Designing a minibinder against an SLAP domain-containing protein

The target is an SLAP domain-containing protein from Oceanobacillus.

Target sequence: MQQLVFQSAWDKQIAPNDREKIIKLFNSSKDDLHTEITFLPIKQAFNHEHALLVTVLIHNFTDIDFPIENLQLSYYETNHPVAEHSFSFPGLTVTANTSMPWTFIFPHSSWLSEPLLQDGELIIIN

Starting binder sequence: LENYEEVGLKLEFGEKLIKATVIVYDKIKKKFVTIIIIFANKGKTDKEARSEATFLKNQILINEQ

Every structure and every binding effect described here was computed, not measured, and any of them could be mistaken.

Step 1. The first replacements, I60T and N63D, both fell on the binder's helix 1. As a variant of the starting design, which was the best design so far, the double mutant was a weaker predicted binder of the target. Ile60 had packed against the target's Leu53; Thr60 kept only slight contact with Leu53 and Asn47. Asp63 still touched the target's Ile105, as Asn63 had. The salt bridge between the binder's Glu52 and the target's Lys43 also disappeared. A likely factor is that threonine is smaller and more polar than isoleucine, a poor match for Leu53, but the two replacements were not separated. Neither was kept.

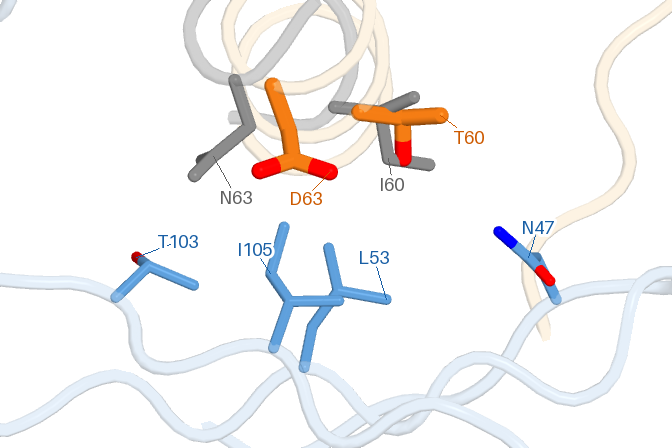
I60T and N63D on the binder, old side chains in gray and new ones in orange, with the target's Asn47, Leu53, Thr103 and Ile105 in blue. Throughout, dashed lines are the polar contacts of just the one model drawn; the discussion ignores those that don't recur across predictions.

Step 2. The next replacement was E52R, also on helix 1. It rendered the binder far less potent at binding the target, according to the prediction. Glu52 had packed on the target's Lys43 and formed a salt bridge with it, whereas Arg52 could not be placed with confidence. The probable reason is charge: arginine and lysine are both positive, so an attraction gave way to a repulsion. The starting design remained the best design so far.

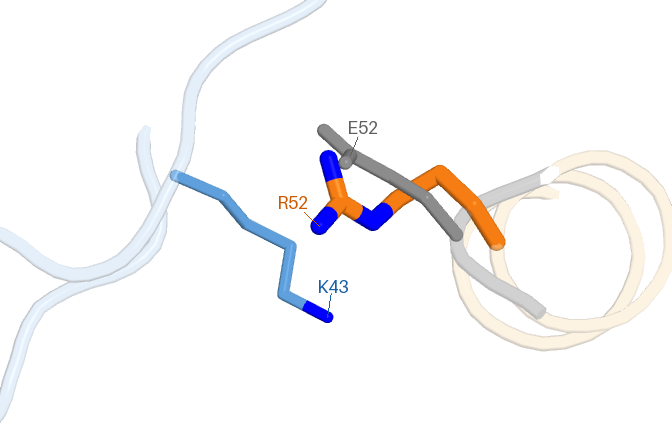
E52R on the binder, with the target's Lys43.

Step 3. S51F put a large aromatic side chain next door on helix 1. The predicted grip of this variant on the target loosened. Ser51 had made only slight contact with the target's Asp18, and Phe51 made equally slight contact with Asn17. A bulky, greasy ring probably gains little beside such polar residues, though contacts this small do not fully explain the loss. The replacement was dropped.

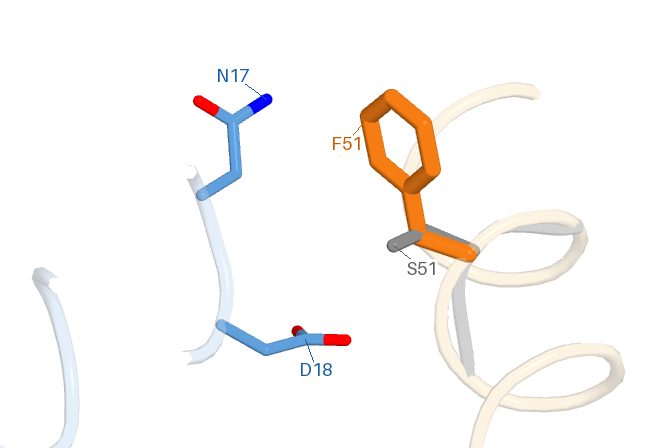
S51F on the binder, with the target's Asn17 and Asp18.

Step 4. Two helix 1 replacements came together, E52Q and F55Y. Per the model, binding relative to the best design so far moved sharply downward. Before the change, Glu52 held the target's Lys43 through its salt bridge, and Phe55 packed against Trp10, Asp18, Lys43 and Thr55. Afterwards, neither new side chain had a position the model was sure of. Glutamine carries no charge to pair with Lys43, which may account for part of the drop, but the share due to tyrosine cannot be told apart. Both were discarded.

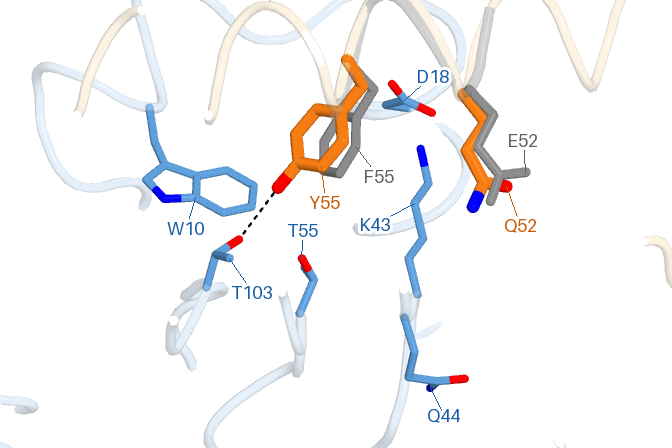
E52Q and F55Y on the binder, with the target's Trp10, Asp18, Lys43, Gln44, Thr55 and Thr103.

Step 5. What was modeled in this case was L56F, on the same helix, and it appeared to enhance binding to the target. Leu56 had touched only the target's Ala45. Phe56 reached Lys43, Gln44, Ala45 and Leu53, most of them on the target's strands. The salt bridge from Glu52 to Lys43 was lost, although Glu52 still packed on that lysine. The larger aromatic side chain probably repaid this by covering more of the surface. L56F was carried forward and became part of the best design so far.

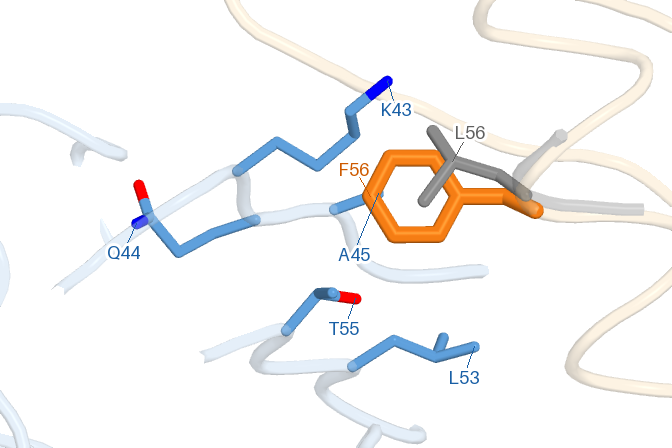
L56F on the binder, with the target's Lys43, Gln44, Ala45, Leu53 and Thr55.

Step 6. Q59N shortened a polar side chain on helix 1. As a variant of the best design so far, it was a weaker predicted binder of the target. Gln59 had packed on the target's Trp10 and Thr103 and hydrogen-bonded to Thr103. Asn59 kept both the contact and the hydrogen bond with Thr103 but lost Trp10. Asparagine has the same amide group on a shorter chain, so lost reach is the likely reason. Gln59 stayed.

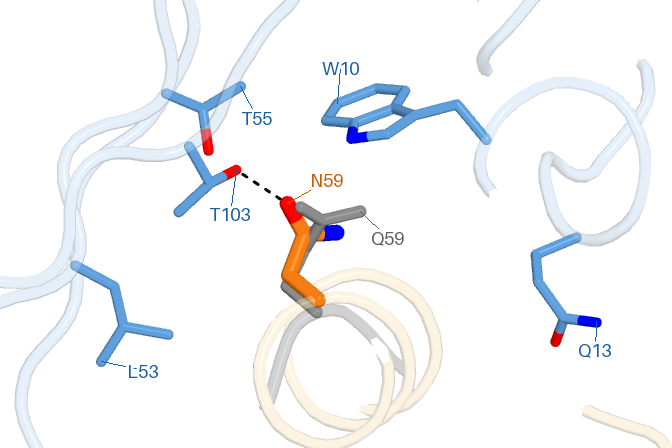
Q59N on the binder, with the target's Trp10, Gln13, Leu53, Thr55 and Thr103.

Step 7. K42E reversed a charge in a binder loop. By the model's estimate, it rendered the binder neither more nor less potent at binding the target. Lys42 had only grazed the target's Leu117, and Glu42 did the same. Leucine is uncharged, so it probably has little preference between the two. The replacement was not carried forward.

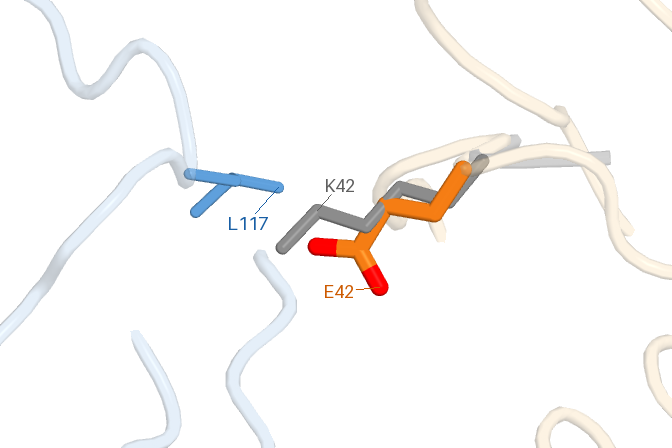
K42E on the binder, with the target's Leu117.

Step 8. I23V trimmed a side chain on the binder's strand 2. The predicted grip of the variant on the target neither tightened nor loosened. Neither Ile23 nor Val23 had any lasting contact with the target, and the two are similar in size and equally nonpolar, so a flat result is unsurprising. Ile23 was retained.

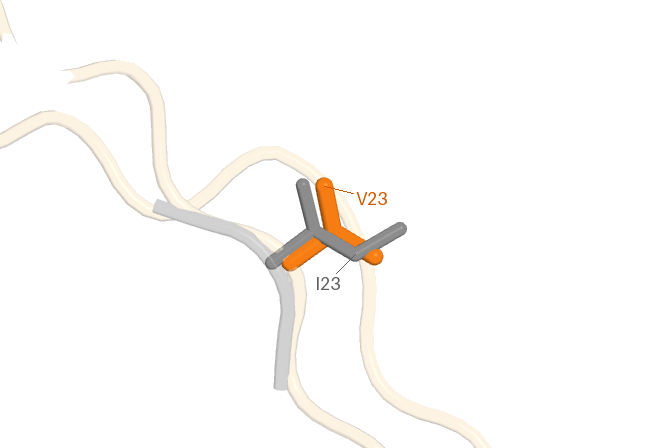
I23V on the binder, where no target residue lies close enough to be drawn.

Step 9. L17F enlarged another strand 2 side chain. Per the model, binding relative to the best design so far moved neither up nor down. Leu17 had brushed the target's Leu117, while Phe17 packed on both Leu116 and Leu117. The extra nonpolar contact brought no predicted gain, and the contacts do not say why. Leu17 was kept.

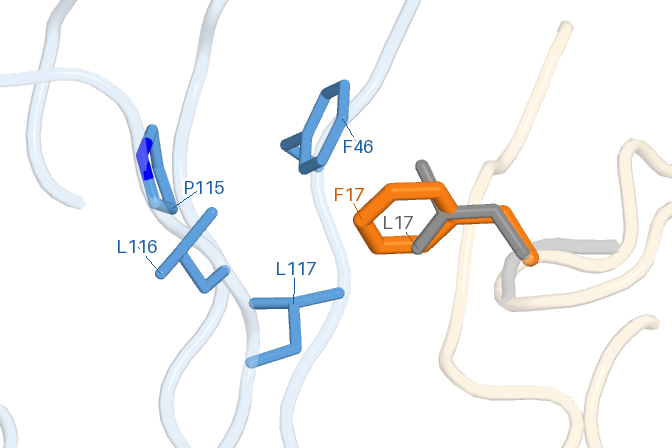
L17F on the binder, with the target's Phe46, Pro115, Leu116 and Leu117.

Step 10. What was modeled in this case was N58Q, on helix 1, and it appeared to leave binding to the target unaffected. Asn58 had hydrogen-bonded to the target's Gln13; the longer Gln58 lost that bond and made only slight contact. Meanwhile the backbone of the binder's Leu1 gained a hydrogen bond to the same Gln13, which may have offset the loss. Asn58 remained in place.

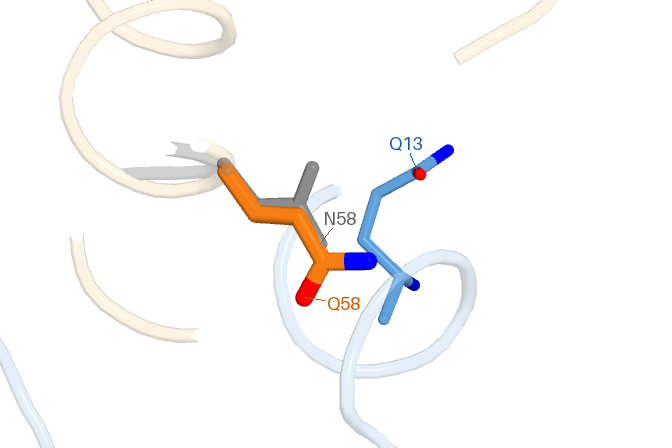
N58Q on the binder, with the target's Gln13.

Step 11. L17V on strand 2 was paired with E52K on helix 1. As a variant of the best design so far, the pair was a far weaker predicted binder of the target. Val17 lost the slight touch on Leu117 that Leu17 had made. Lys52 still packed on the target's Lys43, just as Glu52 had, but this set two positive charges side by side. That repulsion is the likelier cause, although the pair was never split. Both were rejected.

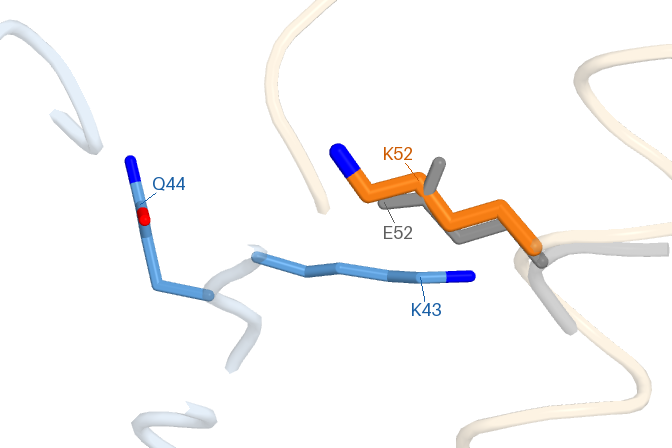
E52K on the binder, with the target's Lys43 and Gln44.

Step 12. I36L, on the binder's strand 3, was combined with F55L on helix 1. Together they were predicted to render the binder much less potent at binding the target. Leu36 still packed on the target's His48, as Ile36 had. Phe55 had packed on Trp10, Lys43 and Thr55, but Leu55 kept only Trp10. The loss of a large aromatic ring plausibly mattered, though I36L cannot be cleared of a share. Neither was carried forward.

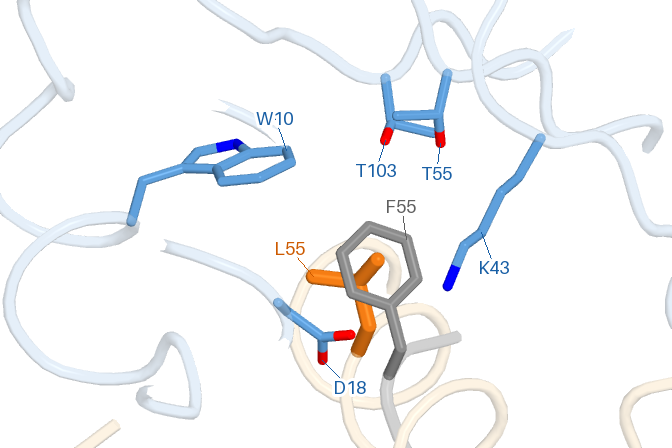
F55L on the binder, with the target's Trp10, Asp18, Lys43, Thr55 and Thr103.

Step 13. K44Y, in a binder loop, was joined by N63H on helix 1. The predicted grip of this variant on the target tightened. Position 44 had no lasting contact with the target before or after. Asn63 had packed only on Ile105, whereas His63 packed on Phe89, Thr103 and Ile105 and hydrogen-bonded to the backbone of Thr103. The salt bridge from Glu52 to Lys43 returned as well, even with Glu52 near the like-charged Asp18. Histidine's larger aromatic ring offers a plausible reason, but K44Y was not tested alone. Both replacements joined L56F in the best design so far.

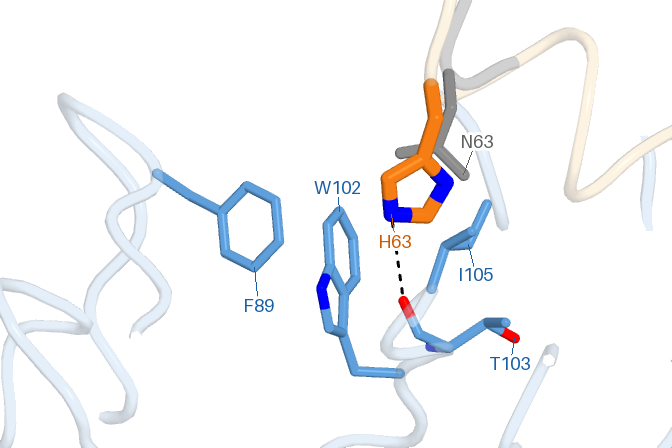
N63H on the binder, with the target's Phe89, Trp102, Thr103 and Ile105.

Step 14. F39T, on strand 3, was tried with F56L, which restored the starting residue at position 56. Per the model, binding relative to the best design so far moved steeply downward. Phe39 had packed on the target's Ala45; Thr39 made only slight contact with Gln44, Ala45 and Leu117. Leu56 kept Ala45 but gave up Lys43, Gln44 and Leu53. Two aromatic side chains were replaced by smaller ones, a probable cause that cannot be divided between them. Both phenylalanines stayed.

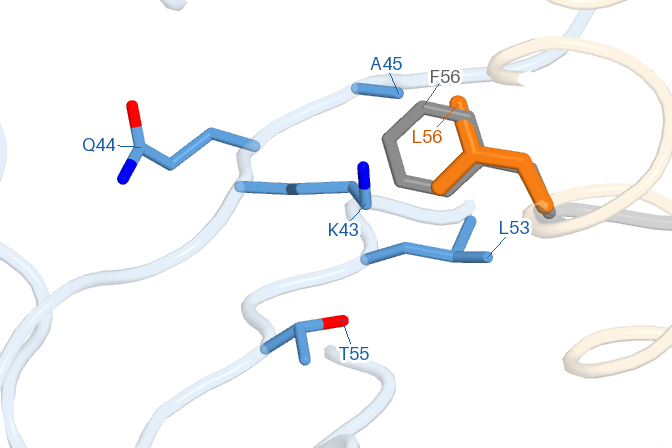
F56L on the binder, with the target's Lys43, Gln44, Ala45, Leu53 and Thr55.

Step 15. What was modeled in this case was I60V with I62L, both on helix 1, and the pair appeared to leave binding to the target unaffected. Val60 still packed on the target's Leu53, as Ile60 had. Ile62 had touched Ala9, Trp10 and Gln13, while Leu62 kept only Ala9, and His63 no longer packed on Thr103. All the side chains involved in the swap were nonpolar, which may be why the model tolerated it despite the lost contacts. The isoleucines were retained.

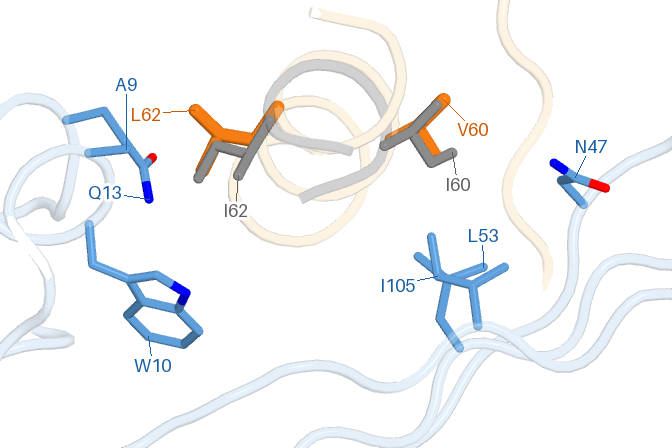
I60V and I62L on the binder, with the target's Ala9, Trp10, Gln13, Asn47, Leu53 and Ile105.

Step 16. F55A cut a helix 1 side chain down to a single carbon. As a variant of the best design so far, it was a weaker predicted binder of the target. Phe55 had packed on Trp10, Lys43 and Thr55; Ala55 made only slight contact with Lys43 and Asp18. His63 also lost its packing on Thr103. Alanine is probably too small to fill the space the ring had occupied. Phe55 was kept.

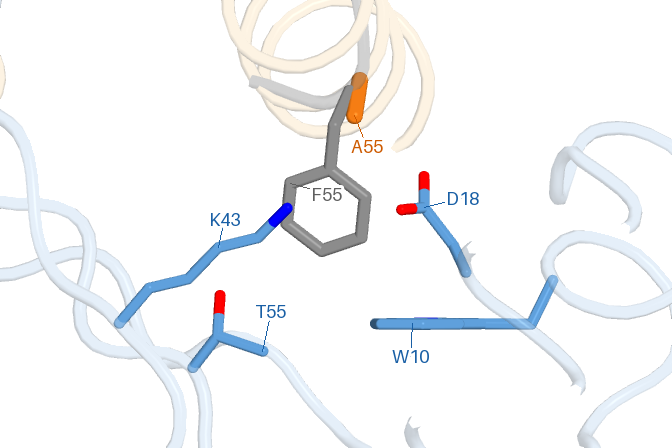
F55A on the binder, with the target's Trp10, Asp18, Lys43 and Thr55.

The overall best was therefore the design from step 13, which carries L56F, K44Y and N63H and is predicted to bind far better than the starting design.

Final binder sequence: LENYEEVGLKLEFGEKLIKATVIVYDKIKKKFVTIIIIFANKGYTDKEARSEATFFKNQILIHEQ

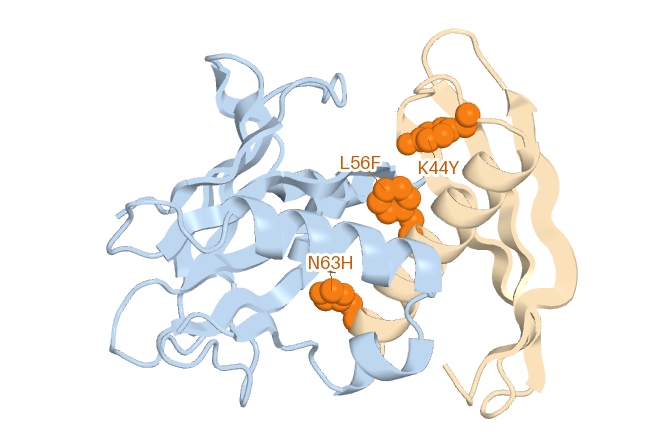
The whole final complex, with the target in pale blue, the binder in pale orange and the side chains that differ from the start as orange spheres.

What this target wants from a binder

The predictions favor a helix that lays large nonpolar side chains on the target, with a few well-placed polar ones among them. Position 55 calls for phenylalanine: alanine alone weakened predicted binding, and leucine and tyrosine each appeared in pairs that fared far worse. Position 56 also favors phenylalanine, which helped by itself by spreading over Lys43, Gln44, Ala45 and Leu53.

Position 52 faces Lys43 and needs a negative charge. Arginine alone was very costly, and lysine and glutamine each came in pairs that did badly. Position 59 favors glutamine, long enough to reach both Trp10 and Thr103. Position 63 seems to suit histidine, with the caution that it arrived alongside K44Y.

Position 60, against Leu53, should probably stay nonpolar: valine was tolerated in a pair, while threonine was in a pair that lost ground. On strand 3, Ile36 and Ile38 pair with His48 and Phe46 through backbone hydrogen bonds, an arrangement worth preserving, and Phe39 is best left alone, though its own contribution was never isolated.

The predictions advise against positive charge near Lys43, a bulky ring at position 51, and shortened side chains at positions 55 and 59. Positions 17, 23, 42 and 58 each accepted a single replacement without predicted gain or loss, so they offer freedom but, so far, little promise of improvement.